Target, an arsenate reductase from Flavobacteriaceae: MGVTSKSERQINFYYYPGHKLAKDCLAYAASSDAILNAINIEKTKITGTQWVELAEKLGKNVTDLLETEHPVYAELYGKDSRVSQEDAIKILQNHPEVLIYPIAVRGDKAIYAKMMTDILKLTKSDLENALEE

Starting binder, a nanobody (VHH): QVQLQESGGGLVQAGSSLRLACAATGSIFSFRSMGWYRQAPGKQRGMVAIILSNDDTFYADSVKGRFTISRDNAKNTVYLQMNSLKPEDTATYYCHAKGRPLSRRSVLGPHYWGQGTQVTVSS

Folding the sequences together gives this model.
């Protein structure tokens, strides 16, 4: 068994508290065995470096993290308009409600949480280890 | 050893208020989440309200705007303020806590439940 990094010991869950999907994910996690370290991006400023890191772990660009049909985005920039990575970071920092999906991270693995059970994808090895006992 | 003890239930008229309390052994900040669940006869236990360690709160749609979860560190207690009670709020209310992972290499953690307190709302 390899050495687990400190980031492997928790699931960081990046979310905007006003999104129903994020609320559903957090309620589901609370009733499940999974423990999330909940990071409210409205209250906690995520740095530009952290946004780039999150996107890279997802195999995405920061611009991919934007919901470009969101009313706030459409009002400020035009529906589906393209922006630079620098601008995407500023948009997420100033208007976190335009984050397309909550992001769950464990170690080097990151996923979008597109449905409330997606967080279980990051607990599979723990569940398999518990069953083997 | 975690123990959770609920109090504050009772029989009340519709439109009344009640305040439930859940006293915990140890510091309530040591839990990742605490919350209230309820179960009416013949139904599954359902979430009512959750408070996270970062103080974010979440509510079932049926209680949103009427119920408020909070905590008091000085009393080591989590509360559920229930206003504008309706007959459909009748249930046994359970305090729940989610602890730290059992292993430093796991993201899975234990659940703790209280014994429950009955809330009955008559019309």

The site centres on a target helix that carries Lys23 through Ser31 and on the loop that follows it, Ser32 to Leu36. The nanobody's CDR2 lies against the helix and reaches the target's Tyr15, Asn40 and Lys43, while CDR1 meets the loop at Ile35. CDR3 follows that loop and extends to another target helix bearing Thr123, Asp126 and Leu127. Residues are numbered sequentially along each chain, without an antibody numbering scheme.

All structures and binding outcomes here are computational predictions, and none has been measured.

## Variant 1: S106G

Owing to S106G, the complex is predicted to weaken greatly. In the starting design, Ser106 of CDR3 hydrogen-bonds to the target's Asp126. Glycine has no hydroxyl to offer the carboxylate and also makes the backbone more flexible. Either effect could account for the loss, but the variant has no reliably modelled pose to distinguish them. The starting design remains the current lead.

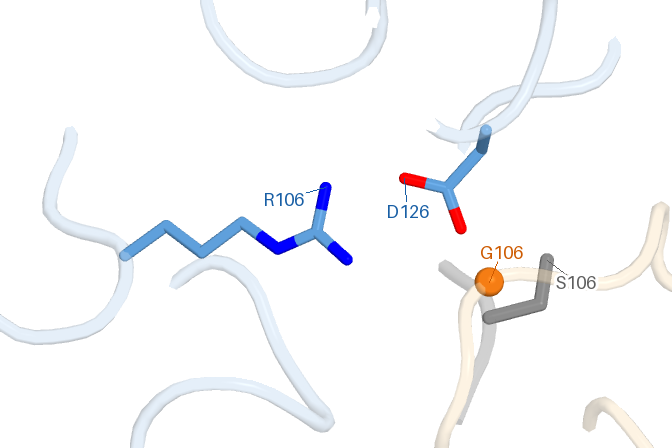
S106G is overlaid on the earlier design's pose, with the old side chain in gray, the new residue in orange and the target's Arg106 and Asp126 in blue. Only one of the repeated predictions is pictured each time, with dashes for its possible hydrogen bonds; the text follows the consensus of the predictions, so the two can differ.

## Variant 2: G99H

With G99H, predicted binding weakens sharply. Gly99 of CDR3 only grazes the target's Ile35, so lost contacts explain little, and the histidine variant cannot be placed with confidence. The loop may need glycine's small size or its freedom to adopt unusual backbone angles.

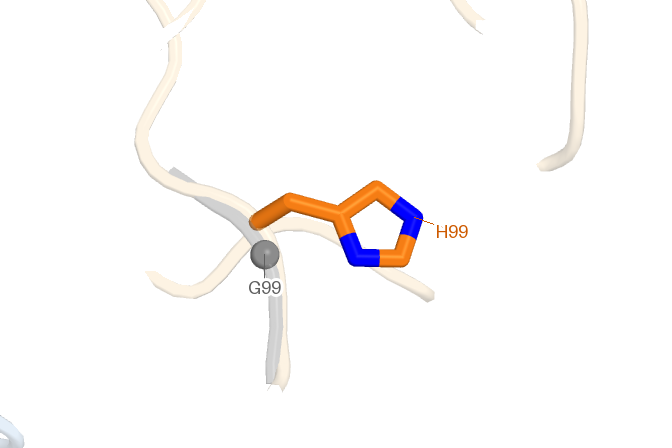
G99H is shown in close-up, with no target residue near enough to be drawn.

## Variant 3: H111N

With H111N in place, computed binding to the target is weaker than for the current lead. His111 of CDR3 rests against the target's Ser31 and Ser32 and hydrogen-bonds to the Ser32 backbone and to Asp33. Asparagine can also form hydrogen bonds, but it is shorter and lacks the ring, so it plausibly cannot combine packing and bonding in the same way. Its actual contacts are uncertain.

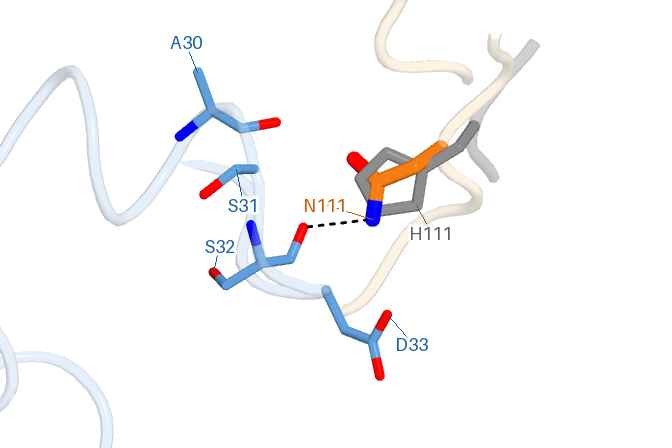
H111N is shown beside the target's Ala30, Ser31, Ser32 and Asp33.

## Variant 4: H96F+L108Y

Once H96F+L108Y is introduced, the binder is expected to grip the target far more loosely than the current lead does. Both positions belong to CDR3. His96 makes only marginal contact with the target's Ala30, whereas Leu108 nestles among the target's Asp33, Thr123, Asp126 and Leu127. Tyrosine may be too large for that space, and phenylalanine removes the polar ring nitrogens at position 96. No dependable pose emerges, and the effects cannot be separated.

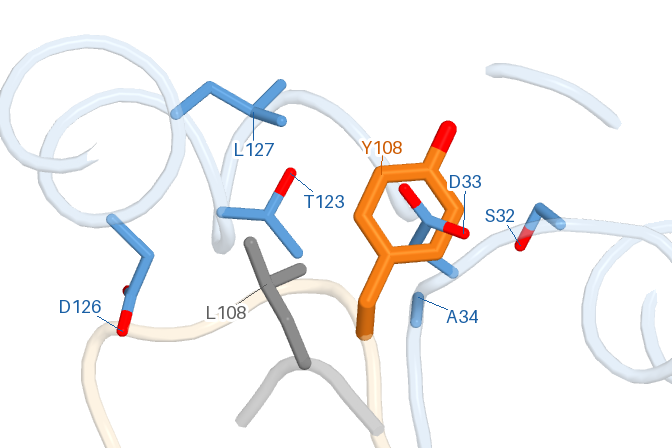
L108Y is overlaid on the earlier pose, among target residues including Asp33, Thr123, Asp126 and Leu127.

## Variant 5: G109R

The G109R variant is predicted to bind much less strongly. Gly109 of CDR3 forms a main-chain hydrogen bond with the backbone of the target's Asp33, which requires the chains to approach closely. Arginine might seem a good partner for an aspartate, but its bulk probably obstructs this approach or reshapes the loop. The modelling leaves its position unresolved.

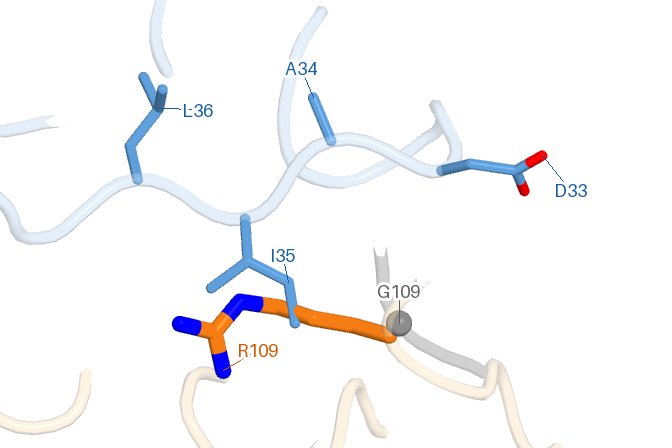
G109R is overlaid on the earlier pose beside the target's Asp33, Ala34, Ile35 and Leu36.

## Variant 6: F58D

Owing to F58D, the modelled complex weakens severely. Phe58 of CDR2 lies on the target's Lys23 and Leu26, where leucine and the hydrocarbon stem of lysine offer a suitable surface for an aromatic ring. Aspartate could in principle pair with the lysine, yet no convincing bound arrangement appears. The likely lesson is that nonpolar coverage matters more on this patch than a complementary charge.

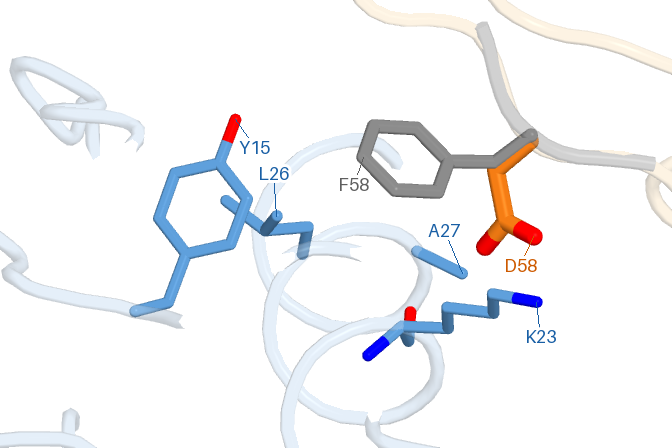
F58D is overlaid on the earlier pose with the target's Tyr15, Lys23, Leu26 and Ala27.

## Variant 7: R32N

With R32N, predicted binding improves greatly. Arg32 of CDR1 packs against the target's Ile35. Asparagine preserves that contact and adds a hydrogen bond to the backbone of the target's Leu36. Elsewhere, the binder's Lys98 gains a hydrogen bond to the backbone of the target's Ala30.

A short, neutral amide appears to suit the exposed main chain of this loop better than a long, flexible cation, and it may let neighbouring residues settle more closely. This variant becomes the current lead, and R32N is carried forward.

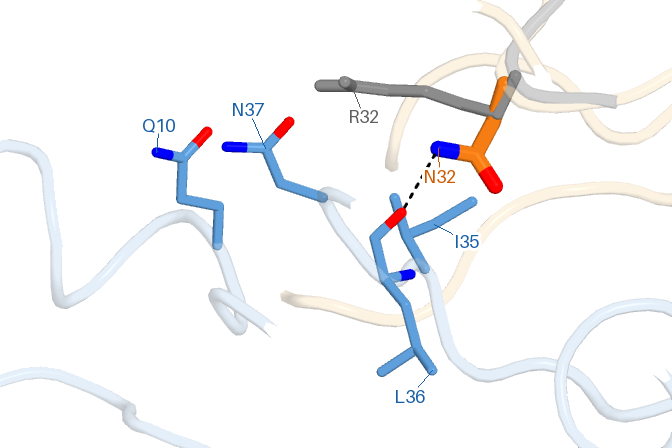
R32N is shown with the target's Gln10, Ile35, Leu36 and Asn37.

## Variant 8: D56R+K98F

With D56R+K98F in place, binding is computed to be far weaker than for the current lead. Asp56 of CDR2 hydrogen-bonds to the target's Tyr15 and Asn40 and forms a salt bridge with its Lys43. Lys98 of CDR3 lies along the target's Asp33 and Ile35 and donates hydrogen bonds to the backbone of Ala29, Ala30, Ser32 and Ala34, where the target helix ends.

Arginine reverses the charge facing Lys43, and phenylalanine has no donor for those backbone carbonyls. Either could be damaging, and the pair yields no trustworthy pose.

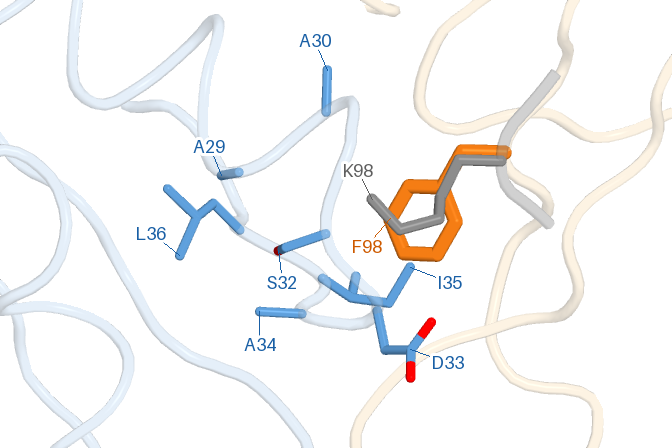
K98F is overlaid on the earlier pose, near target residues including Ala29, Ala30, Ser32 and Ala34.

## Variant 9: D56W

Once D56W is made, the binder is expected to hold the target much more loosely than the current lead does. Here the binder's Lys98 is intact, so changing Asp56 is enough to cause a large loss. Tryptophan cannot form the salt bridge to the target's Lys43 or accept hydrogen bonds as a carboxylate does, and it may crowd the target's Tyr15 and Asn40. Its placement is too uncertain to tell lost bonding from excess bulk.

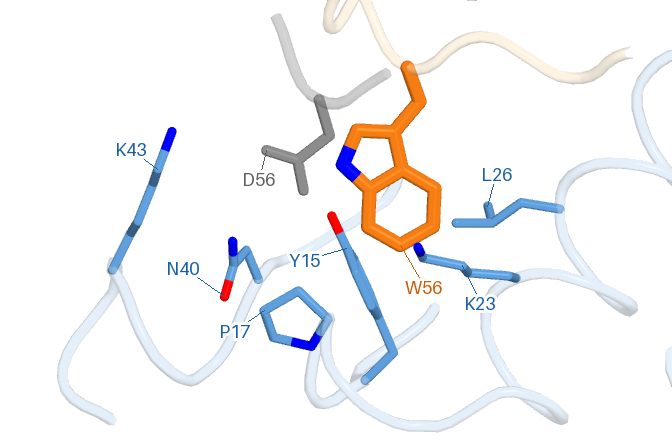
D56W is shown among target residues including Tyr15, Asn40 and Lys43.

## Variant 10: K98R

The K98R variant binds far less strongly in the prediction. Positive charge is conserved, so charge alone does not explain the role of the binder's Lys98. Its compact ammonium group can sit amid the carbonyl oxygens at the end of the target helix, and the broad, flat guanidinium of arginine probably fits that geometry poorly. No well-defined pose is available to confirm this reading.

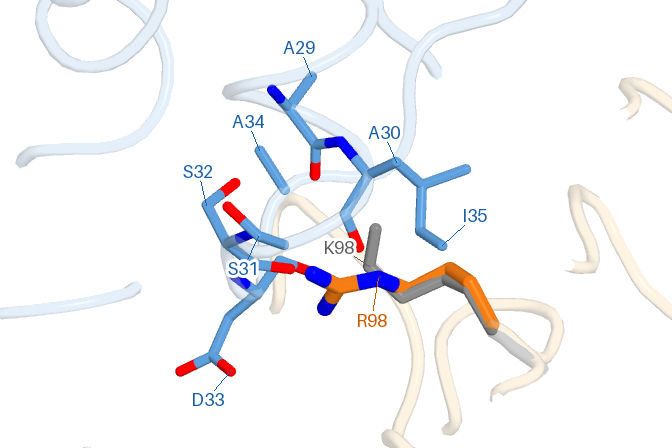
K98R is overlaid on the earlier pose beside the target segment from Ala29 to Ile35.

## Variant 11: N32R+R105G

Owing to N32R+R105G, the complex is predicted to become much weaker. Restoring arginine at binder position 32 keeps the packing against the target's Ile35 but forfeits the hydrogen bond to its Leu36 backbone. The binder's Asn54 also loses a bond to the target's Tyr15, and Lys98 loses its bond to the target's Ala30.

At CDR3 position 105, a backbone hydrogen bond to the target's Arg106 survives the change to glycine. The contacts and the earlier R32N result therefore point to the reversion as the likelier cause.

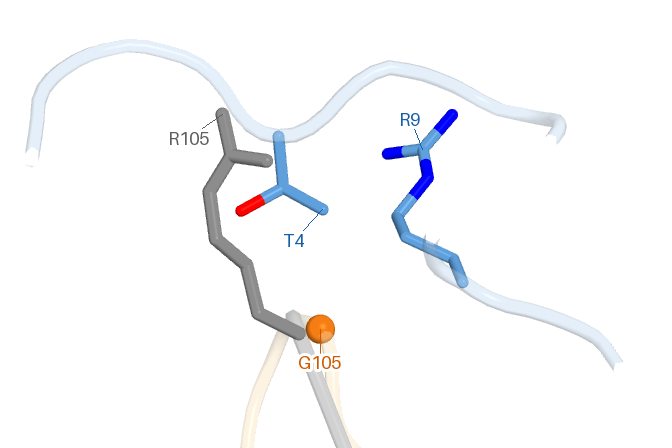
R105G is shown with the target's Thr4 and Arg9.

## Variant 12: D56T+L108N

With D56T+L108N, computed binding falls steeply. In the binder, Thr56 still hydrogen-bonds to the target's Tyr15 but loses the bond to Asn40 and the salt bridge to Lys43. Asn108 retains contact with the target's Asp33 but gives up leucine's packing on Thr123, Asp126 and Leu127. The bond from the binder's Ser106 to Asp126 also disappears.

Other contacts shift: the binder's Phe58 replaces Ile50 against the target's Ala27, Val107 reaches the target's Arg9, and framework Lys64 is no longer close to the like-charged target Lys23. These adjustments apparently cannot make up for the lost charge pairing and nonpolar packing, although the share of each substitution is unknown.

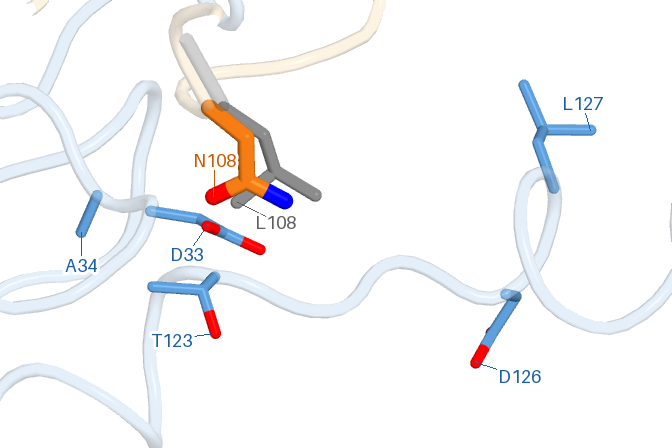
L108N is shown with the target's Asp33, Ala34, Thr123, Asp126 and Leu127.

## Variant 13: S53D+R105G

With S53D+R105G in place, predicted binding to the target is stronger than for the current lead. The contacts do not explain the gain. Neither serine nor aspartate at CDR2 position 53 touches the target consistently, and binder position 105 keeps its backbone hydrogen bond to the target's Arg106.

One possibility is electrostatic, since both substitutions make the binder less positive and the target site includes Arg9, Lys23, Lys43 and Arg106. Neither is tested alone, so the credit belongs to the pair. Both join R32N in the current lead.

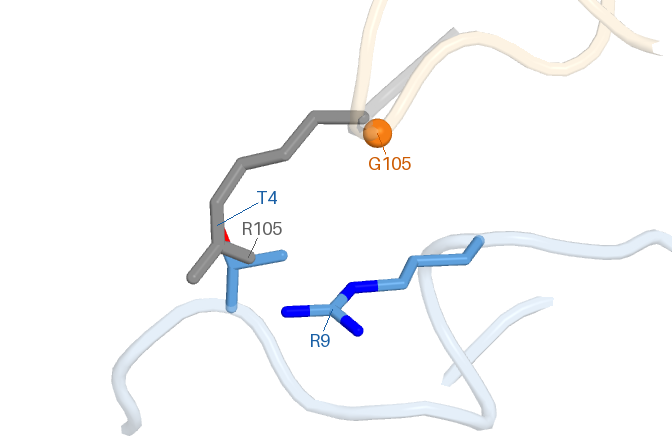
R105G is shown near the target's Thr4 and Arg9.

## Variant 14: S33N

Once S33N is made, the binder is expected to grip the target about as tightly as the current lead does. Ser33 of CDR1 only brushes the target's Ala30, and the larger asparagine packs against it. At the same time, the binder's Lys98 loses its packing on the target's Asp33. The gain and loss may roughly cancel, and the substitution is not retained.

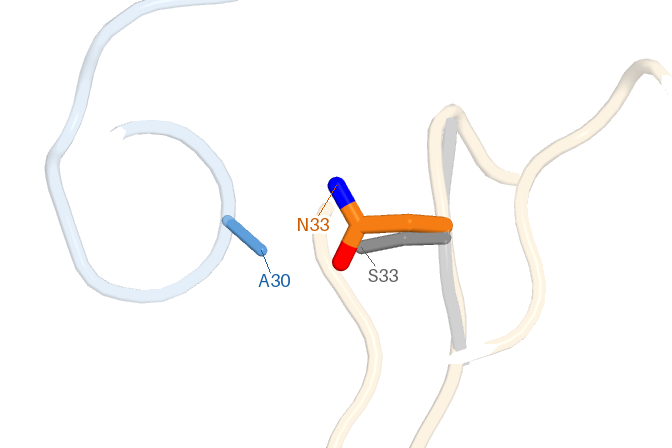
S33N is shown beside the target's Ala30.

## Variant 15: H96Y+G105S

The H96Y+G105S variant is predicted to bind much less strongly. In CDR3, Tyr96 packs against the target's Ala30 and hydrogen-bonds to its backbone, where histidine scarcely made contact. Ser105, however, loses the backbone bond to the target's Arg106 and has only glancing contact with that residue, Glu8 and Asp126.

Arginine and glycine both support that bond, so a simple need for glycine cannot be the explanation. Serine may favor a different loop shape, or tyrosine may carry a steric cost despite its added contacts. The current lead is unchanged.

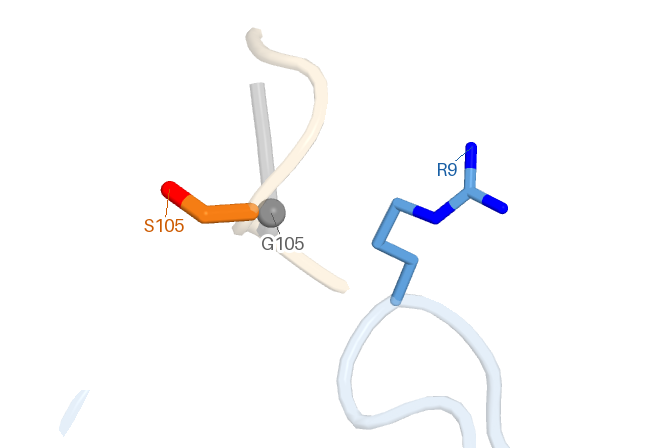
G105S is shown with the target's Arg9.

## Variant 16: T57K

After T57K, the modelled complex stays about as stable as before. Position 57 of CDR2 lies between the contact residues Asp56 and Phe58, but neither threonine nor lysine engages the target in a sustained way. The side chain probably points away from the interface, where extra length and charge matter little. Thr57 is kept.

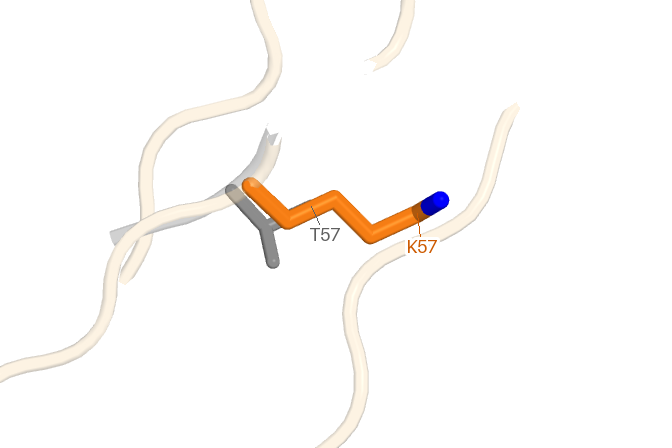
T57K is shown in close-up, with no target residue within drawing range.

## The resulting design

The best design carries R32N+S53D+R105G and is predicted, with a confidently modelled interface, to bind far more strongly than the starting nanobody.

Final binder: QVQLQESGGGLVQAGSSLRLACAATGSIFSFNSMGWYRQAPGKQRGMVAIILDNDDTFYADSVKGRFTISRDNAKNTVYLQMNSLKPEDTATYYCHAKGRPLSRGSVLGPHYWGQGTQVTVSS

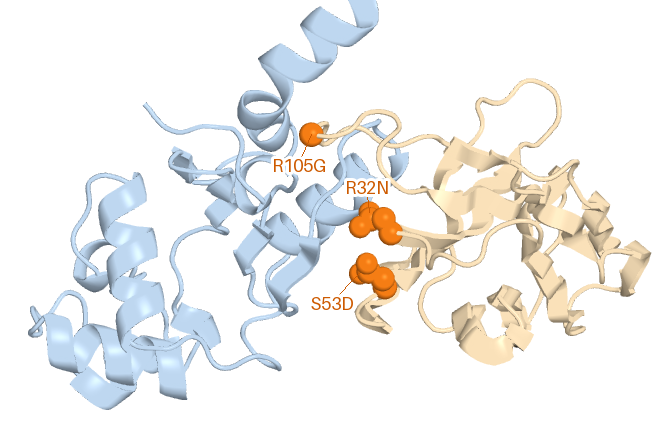
The whole final complex is shown with the target in pale blue, the binder in pale orange and the substitutions R32N, S53D and R105G as orange spheres.

## What the target asks of a binder

The predictions favor a binder that satisfies the exposed target backbone from Ala29 to Leu36. On the binder, this means lysine at 98 for the carbonyls at the helix end, asparagine at 32 for Leu36, and glycine at 109 for close main-chain pairing with Asp33. Histidine is preferred to asparagine at 111, and Val107, never varied, pairs its backbone with the target's Ile35.

Around this centre, the favored side chains match the local chemistry. The binder's Asp56 supplies a carboxylate to the target's Tyr15, Asn40 and Lys43, and Ser106 offers a hydroxyl to the target's Asp126. The binder's Phe58 and Leu108 provide nonpolar packing against the target helices. Asp53 and Gly105 are favored together for reasons that remain unclear, while asparagine at 33 and lysine at 57 are tolerated without benefit.

The predictions disfavor arginine at binder positions 32 and 98, bulky replacements for Gly99 or Gly109, loss of the Asp56 carboxylate or Ser106 hydroxyl, and an acid in place of Phe58. Larger rings at 96 and replacements for Leu108 also warrant caution, although they appear only in paired substitutions. At this site, conserving a charge or adding a contact does not ensure good predicted binding, and side chains that fit the existing hydrogen-bond geometry appear to fare best.